Engineer: The surface this antibody Fv covers is a mostly helical face of a bacterial DUF465 domain-containing protein, together with the protein's C-terminal tip.

The target sequence is: MATLARSCVLLIPPTAKQEDATMQSAHLTALEAKHATLDRQISVETHRPAPDQSLLSSLKKRKLQVKQEISSL

The starting design is: VH: QVQLVQSGAEVKKPGSSVKVSCKASGGNFDYDRIHWVRQAPGQGLEWIGRIIHVFDIINYNQKFKGRATITADKSTSTAYMELSSLRSEDTAVYYCARSTYGHFLYVRYWGQGTLVTVSS VL: QIQLTQSPSSLSASVGDRVTITCSASSSVKYIYWYQQKPGKAPKAWIYYTSNLASGVPSRFSGSGSGTDYTLTISSLQPEDFATYYCQQNYKGIFTFGGGTKVEIK

Predicted complex (target, then binder):
Amino acid sequence: MATLARSCVLLIPPTAKQEDATMQSAHLTALEAKHATLDRQISVETHRPAPDQSLLSSLKKRKLQVKQEISSL
Amino acid sequence: QVQLVQSGAEVKKPGSSVKVSCKASGGNFDYDRIHWVRQAPGQGLEWIGRIIHVFDIINYNQKFKGRATITADKSTSTAYMELSSLRSEDTAVYYCARSTYGHFLYVRYWGQGTLVTVSS
Amino acid sequence: QIQLTQSPSSLSASVGDRVTITCSASSSVKYIYWYQQKPGKAPKAWIYYTSNLASGVPSRFSGSGSGTDYTLTISSLQPEDFATYYCQQNYKGIFTFGGGTKVEIK
């Protein structure tokens, strides 16, 4: 009953506590997506004929920062 | 459908090691958190550690640091927990458990448990 | 690492009773999670982020608290509620469980 479950969520606005929990879940999801995006960008740049080493270093640093945030959650 | 199936019961001697497997189906093996939790007979739940495979992130309960090793193999969708230098107080049911990608950070899915008995 | 102390360790109650279980943390935590476990079964997620009921959990259950002091309350105990309840916290990726509270039939 996926349609009914989705409809129920849309008909009842979340409470302040439910909004906090939803925002925490959304934050983690965004971090994991960011990591995946950075990982793809590193892979693409690595496989170029003349990879930009400055760009790779920056992407890897940002990826590590995201990983550290994920680890604490 | 998310499912966790663990390896069978084991009887071990003190000083040896045990490696429990947890085959995870459904969900997203890379991003899902796989936890290991044990429960000695008549006792409470004790968290051993957690792995997030895609990030190579492993967190351990300090009590088990140096004795527990948590690993994962994506090609078989299987997580492992190895406990070394076993003692009688390590006799317990060992659970793997899972938080699915994109959901809230609570442990929702649990394996059936693996009884590890450490006796002389 | 943060220790969680549950009180009481066990209690006996009748169907219809109001039951309150406490979970005290050794230092401030952001959220408490609760699990229900019946004998011979794996635990089930029950309450997350202190006050949100997991899917399928009856509305007679509630969670509250902040800082170091948290509670799980059953407004009117039902026969299927006799179980052991565990609290759990996650601080910087390190999980700990409380010792559990066994709710028994009187």
């Amino acid at each position: 009953m996926a349609t009914l479950a989705r409809s129920c969520v849309l008909l009842i606005p979340p409470t302040a506590k439910q909004e906090d929990a939803t925002m925490q879940s959304a934050h983690l999801t965004a971090l994991e997506a960011k990591h995946a995006t950075l990982d793809r960008q590193i892979s693409v740049e690595t496989h170029r004929p003349a990879p930009d080493q400055s760009l790779l270093s920056s992407l890897k640093k940002r990826k590590l920062q995201v990983k550290q945030e994920i680890s604490s959650l | 459908q998310v499912q966790l199936v663990q390896s069978g019961a084991e009887v071990k001697k003190p000083g040896s090691s045990v490696k429990v497997s947890c085959k995870a189906s459904g969900g997203n093996f890379d991003y899902d958190r796989i936890h290991w939790v044990r429960q000695a007979p008549g006792q409470g739940l004790e968290w051993i550690g957690r792995i997030i495979h895609v990030f190579d992130i492993i967190n351990y309960n300090q009590k088990f640091k140096g004795r527990a090793t948590i690993t994962a193999d994506k090609s078989t969708s299987t997580a492992y927990m190895e406990l070394s230098s076993l003692r009688s107080e390590d006799t317990a049911v060992y659970y793997c458990a899972r938080s699915t990608y994109g959901h809230f950070l609570y442990v929702r899915y649990w394996g059936q448990g693996t009884l590890v008995t450490v006796s002389s | 690492q943060i220790q969680l102390t549950q009180s009481p360790s066990s209690l006996s109650a009748s169907v219809g009773d109001r039951v309150t279980i406490t979970c005290s943390a050794s230092s401030s935590v952001k959220y408490i999670y609760w699990y229900q476990q019946k004998p011979g079964k794996a635990p089930k997620a029950w309450i997350y982020y202190t006050s949100n009921l997991a899917s399928g959990v009856p509305s007679r259950f509630s969670g509250s608290g902040s800082g170091t002091d948290y509670t799980l309350t059953i407004s009117s105990l039902q026969p299927e509620d006799f179980a052991t309840y565990y609290c759990q916290q996650n601080y910087k990726g390190i999980f700990t469980f409380g010792g559990g509270t066994k709710v028994e039939i009187k």

Analyst: The heavy chain lies over target Leu28, Glu32, His35 and the stretch from Lys67 to Ser71. The light chain meets target Asp20, Ala21 and Gln24, and the backbone of Ser72 and Leu73. All structures and outcomes here are computed predictions, unconfirmed by measurement. Residues marked heavy or light are the binder's, and numbering runs sequentially along each chain.

Engineer: Each candidate is compared with the reference, the best design so far. The first combines heavy R50T and light N90L. The old arginine and asparagine hydrogen-bond to the backbone of target Ser71 and Leu73, respectively. Is the target held more firmly?

Analyst: No, less firmly, by prediction, and no reliable pose emerges. Threonine probably lacks the reach, and a leucine side chain cannot hydrogen-bond, but their effects can't be separated.

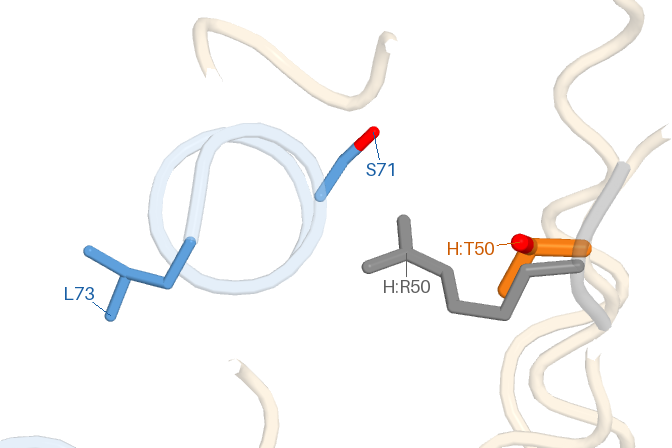
Heavy R50T is overlaid on the reference pose, with the old side chain gray, the new one orange, and target Ser71 and Leu73 blue. Each close-up shows one of several predicted models, with close polar atoms joined by dashes; some don't hold up in repeat predictions, and the text doesn't count them.

Engineer: Heavy Asn59 only grazes target Ser71, as light Lys30 does target Gln24. How do heavy N59T and light K30L together change binding?

Analyst: They erode predicted binding. The candidate's placement is uncertain, and such faint original contacts don't explain the loss.

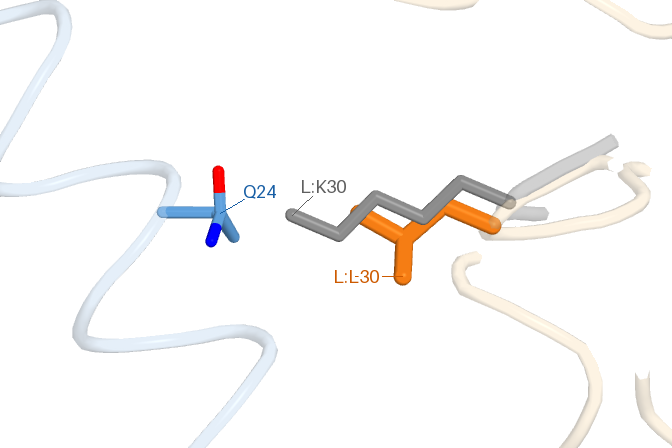
Light K30L is laid onto the reference pose beside target Gln24.

Engineer: Heavy Ile57 rests against target Lys67, Ile70 and Ser71, while light Asn90 bonds to the backbone of target Leu73. Tighter or looser after heavy I57Y with light N90R?

Analyst: Looser, in the prediction, with no dependable geometry to inspect. Both replacements are larger, so either might crowd the target's C-terminal stretch.

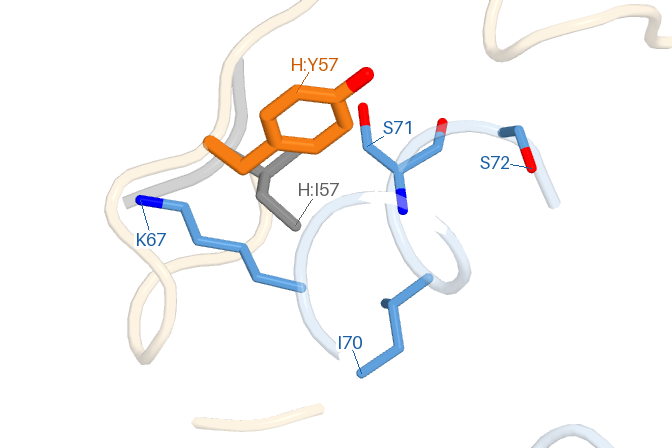
Heavy I57Y is superimposed on the reference pose near target Lys67, Ile70, Ser71 and Ser72.

Engineer: Light Gly93, in CDR-L3, shares a backbone-to-backbone hydrogen bond with target Ser72. Is light G93K an improvement or a regression?

Analyst: A predicted regression. The new contacts are unresolved, but glycine's small size and flexibility may be what lets the two backbones meet.

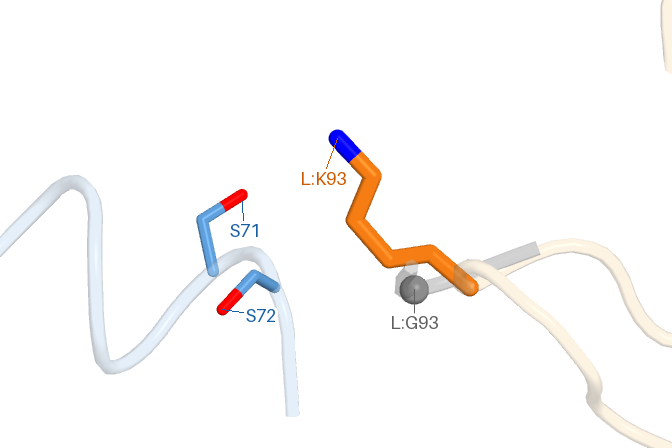
Light G93K is shown with target Ser71 and Ser72.

Engineer: Heavy Arg33, in CDR-H1, forms a salt bridge with target Glu32. Does heavy R33N improve or worsen binding?

Analyst: It is expected to worsen it. There is no trustworthy pose, though a short, neutral asparagine cannot supply that charge pairing, which is the likely cost.

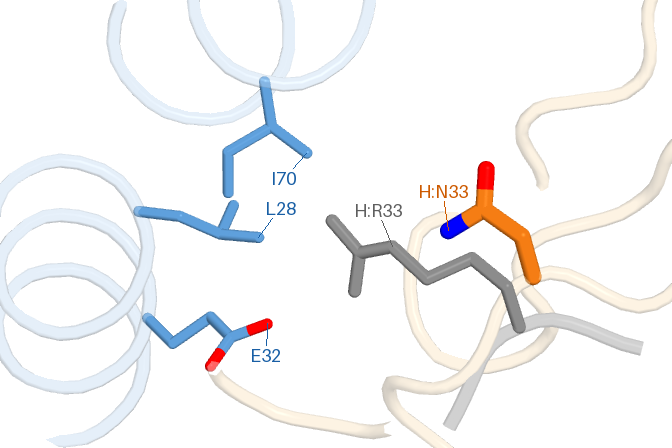
Heavy R33N appears with target Leu28, Glu32 and Ile70.

Engineer: Heavy R33A replaces the same arginine, now alongside heavy F55T. Heavy Phe55, in CDR-H2, lies against target Glu32, His35 and Ile70, with a backbone hydrogen bond to Lys67. Is this binder less effective?

Analyst: Yes, less effective as modelled, and its position is unclear. Losing the charge, the aromatic ring or both could be responsible.

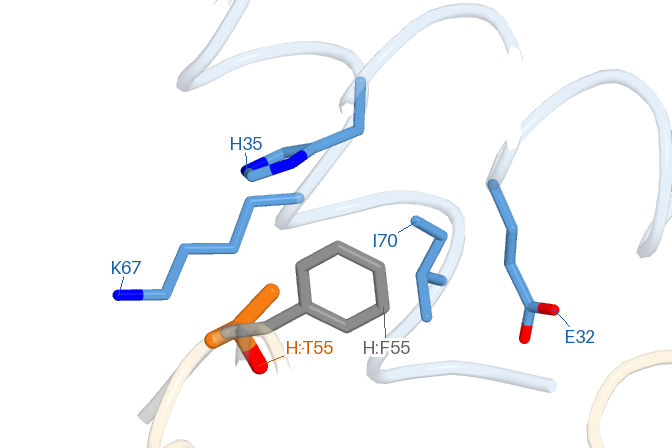
Heavy F55T is placed on the reference pose among target Glu32, His35, Lys67 and Ile70.

Engineer: Heavy F55Y alone adds a hydroxyl to the ring lying on that patch. I'm curious whether it leaves the target bound more firmly.

Analyst: Yes, more firmly by prediction, and this becomes the reference. Tyrosine keeps the packing against target Glu32, His35 and Ile70 and the backbone bond to Lys67. Its hydroxyl may suit the partly polar surroundings, but no new contact accounts for the gain.

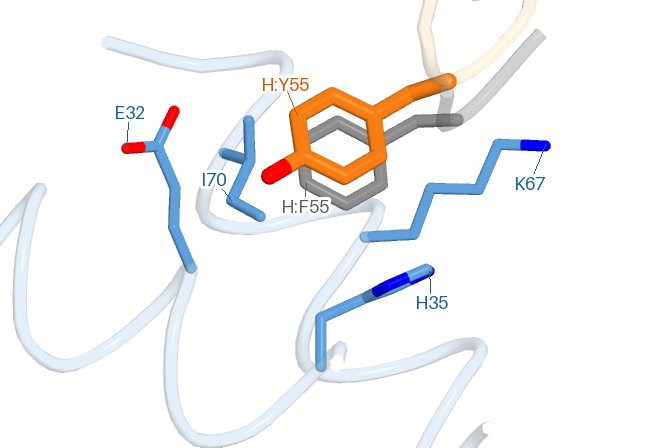
Heavy F55Y is drawn with target Glu32, His35, Lys67 and Ile70.

Engineer: Light G93H puts a ring on the glycine that meets the target's C-terminal backbone. What does that do to binding?

Analyst: It erodes predicted binding severely, leaving no credible pose. As with lysine, I infer that this spot accommodates a side chain poorly.

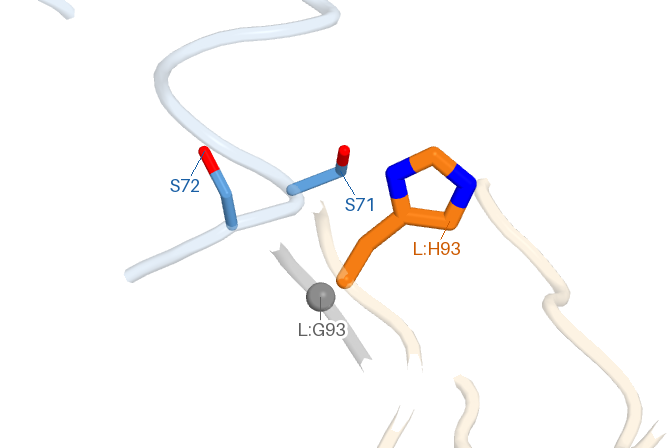
Light G93H is seen beside target Ser71 and Ser72.

Engineer: Light Tyr31, in CDR-L1, hydrogen-bonds to target Asp20 and leans on Asp20 and Gln24. Tighter or looser after light Y31F?

Analyst: Tighter, as computed, so the edit is carried forward. Phenylalanine keeps the contact with target Gln24 and gives up those with Asp20. Perhaps the hydrogen bond did not repay the cost of stripping water from the hydroxyl, though the contacts alone don't explain it.

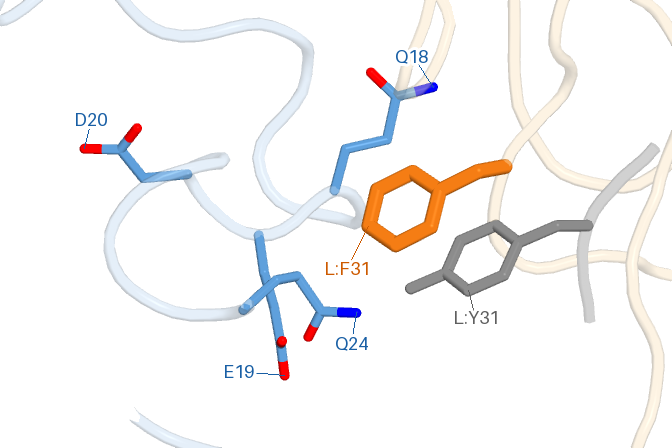
Light Y31F is shown with target Gln18, Glu19, Asp20 and Gln24.

Engineer: In CDR-H3, heavy Tyr101 sits against target Glu32, and heavy Gly102 just brushes target Ser25. Is heavy Y101R with heavy G102E an improvement or a regression?

Analyst: A predicted improvement, and both edits enter the reference. Heavy Arg101 lies along target Leu28, hydrogen-bonds to Thr29 and forms a salt bridge with Glu32. Heavy Glu102 makes no lasting contact.

The pose also shifts. Heavy Phe104 gains target Leu28 and Leu73, and heavy Asn59 moves its hydrogen bond to the backbone of target Ser71. Heavy Arg33 loses its salt bridge, and heavy Arg50 loses a bond to the backbone of target Leu73. The new arginine's long stem and charged tip plausibly suit a leucine near an acid, but neither edit can take the credit alone.

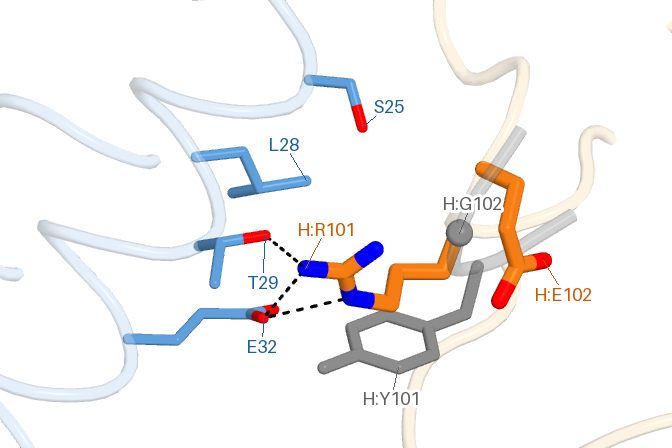
Heavy Y101R and G102E appear with target Ser25, Leu28, Thr29 and Glu32.

Engineer: Light Lys92 skims target Ser71, Ser72 and Leu73. Does light K92R improve or worsen binding?

Analyst: Neither; it looks neutral in the prediction, so the reference stays. The arginine settles against target Ser72, and heavy Tyr55 gains a hydrogen bond to target Glu32. Exchanging positive residues at a marginal contact seems to matter little.

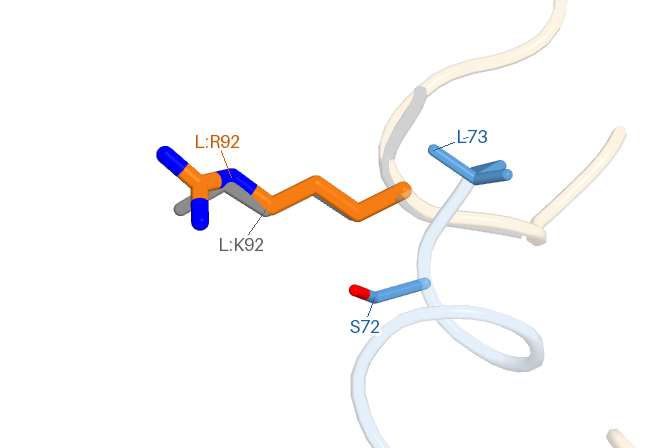
Light K92R is drawn next to target Ser72 and Leu73.

Engineer: Light Phe31 now covers target Lys17, Asp20 and Ala21. Does light F31R make the binder less effective?

Analyst: No, equally effective as modelled, and phenylalanine is retained. Arginine forms a salt bridge with target Asp20, which may roughly offset the lost ring packing.

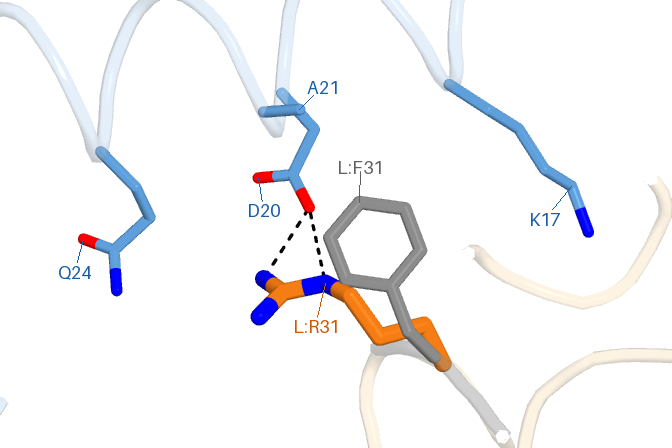
Light F31R is shown among target Lys17, Asp20, Ala21 and Gln24.

Engineer: Heavy R50G removes the CDR-H2 side chain that bonds to the backbone of target Ser71. Is the target bound more firmly?

Analyst: No, far less firmly, by prediction. Glycine makes no stable contact. Heavy Tyr31 also loses target Glu32, and light Gly93 loses its backbone bond, which in this reference goes to target Leu73. New contacts from heavy Asp56, Asn59 and Arg101 don't compensate, suggesting that heavy Arg50 helps seat the wider interface.

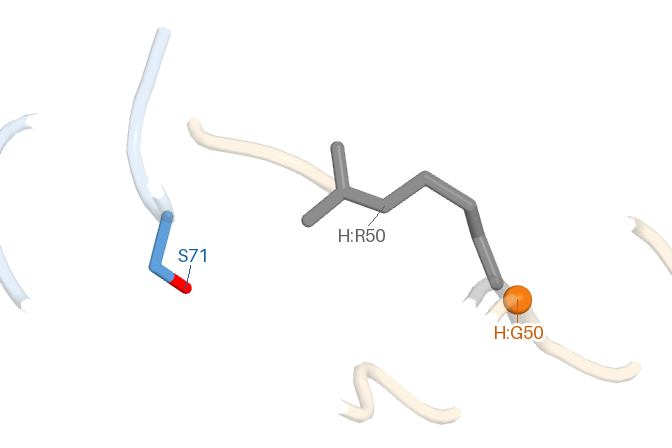
Heavy R50G is pictured with target Ser71.

Engineer: Heavy Tyr55 covers target Glu32, His35 and Ile70 and bonds to Lys67, while heavy Asn59 holds the backbone of target Ser71. How do heavy Y55N and N59Y change binding?

Analyst: They sharply erode predicted binding, and no convincing arrangement emerges. Removing one ring may leave a gap and adding the other may cause crowding, but I can't apportion the loss.

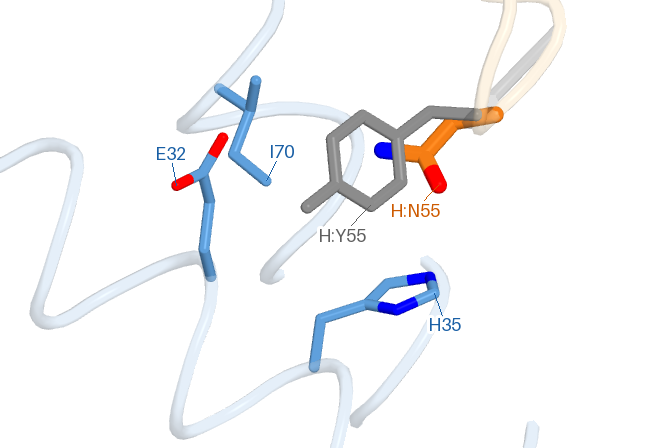
Heavy Y55N is overlaid on the reference pose with target Glu32, His35 and Ile70.

Engineer: Heavy Tyr31 touches target Glu32, and heavy Phe104 nestles against target Leu28 and Leu73. Tighter or looser after heavy Y31K with F104S?

Analyst: Looser, as computed. The lysine forms a salt bridge with target Glu32, and the serine bonds to the backbone of target Leu73. Among other shifts, light Lys30 pairs with target Asp20, while heavy Asn59 and light Asn90 lose their bonds to the target backbone. New polar contacts may not replace a ring against two leucines, although either edit could be at fault.

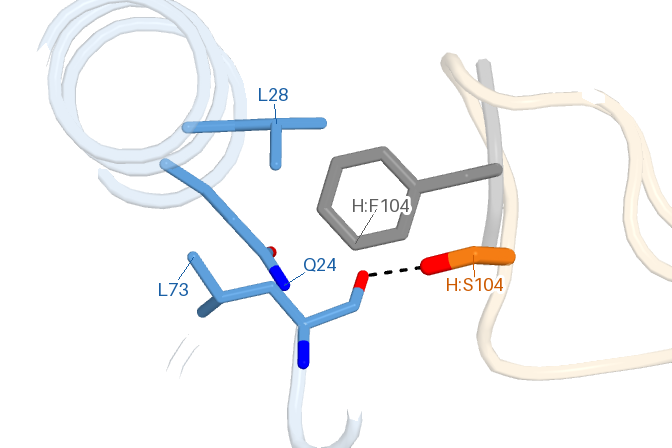
Heavy F104S appears with target Gln24, Leu28 and Leu73.

Engineer: Heavy Y55N removes the ring over target Glu32, His35 and Ile70, and light G93L replaces the glycine bonded to target Leu73. Together, an improvement or a regression?

Analyst: A large predicted regression, without a pose I can rely on. It fits the other losses at both positions, but isolates neither.

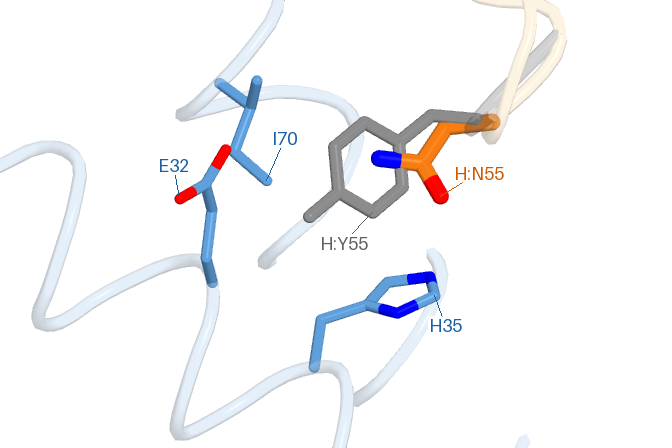
Heavy Y55N is set on the reference pose beside target Glu32, His35 and Ile70.

Engineer: Heavy Val54 has no consistent target contact, while heavy Tyr55 occupies that same patch. Does heavy V54K with Y55H improve or worsen binding?

Analyst: It worsens it, in the prediction. The lysine finds no steady partner. Histidine keeps the packing and hydrogen-bonds to target Glu32 and His35, and heavy Arg33 regains its salt bridge, but heavy Arg101 loses target Leu28 and Thr29. Those losses may outweigh the new bonds, and either edit could cause them.

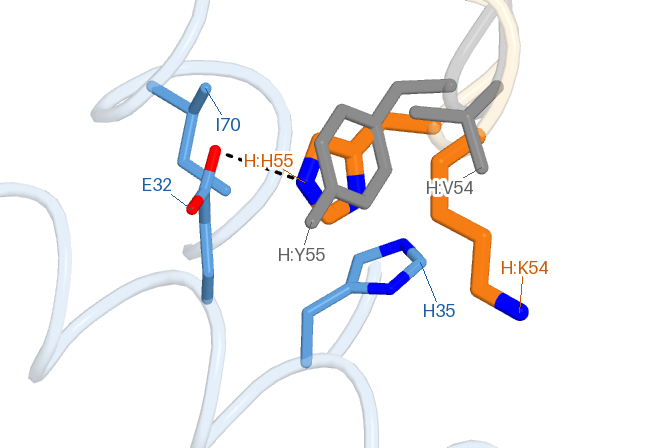
Heavy Y55H and V54K are shown with target Glu32, His35 and Ile70.

Engineer: Which candidate ranks best overall?

Analyst: The one carrying heavy F55Y, Y101R and G102E with light Y31F. Its predicted binding is far better than the starting design's, with moderate confidence in the interface.

Its sequence is: VH: QVQLVQSGAEVKKPGSSVKVSCKASGGNFDYDRIHWVRQAPGQGLEWIGRIIHVYDIINYNQKFKGRATITADKSTSTAYMELSSLRSEDTAVYYCARSTREHFLYVRYWGQGTLVTVSS VL: QIQLTQSPSSLSASVGDRVTITCSASSSVKFIYWYQQKPGKAPKAWIYYTSNLASGVPSRFSGSGSGTDYTLTISSLQPEDFATYYCQQNYKGIFTFGGGTKVEIK

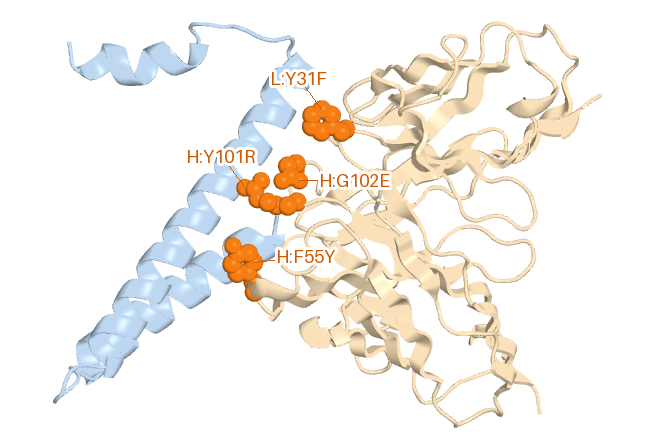
The whole final complex shows the target in pale blue and the binder in pale orange, with side chains that differ from the start as orange spheres.

Engineer: What does this target want from a binder?

Analyst: The predictions favor a large aromatic ring at heavy 55, preferably tyrosine, over target Glu32, His35 and Ile70, with heavy Ile57 alongside. They also favor a positive partner for target Glu32, supplied in the best candidate by heavy Arg101, which comes together with heavy Glu102. Heavy Phe104 offers a hydrophobic surface to target Leu28 and Leu73. At light 31, near target Asp20, phenylalanine is preferred to tyrosine, and arginine does about as well as phenylalanine.

The target's C-terminal backbone takes hydrogen bonds from heavy Arg50 and Asn59 and from light Asn90 and Gly93, with single edits most clearly supporting the arginine and the glycine. The predictions argue against shortening heavy Arg50 or adding bulk at light 93 and, more tentatively, against trading the rings at heavy 55 and 104 for smaller polar side chains, even ones that add hydrogen bonds.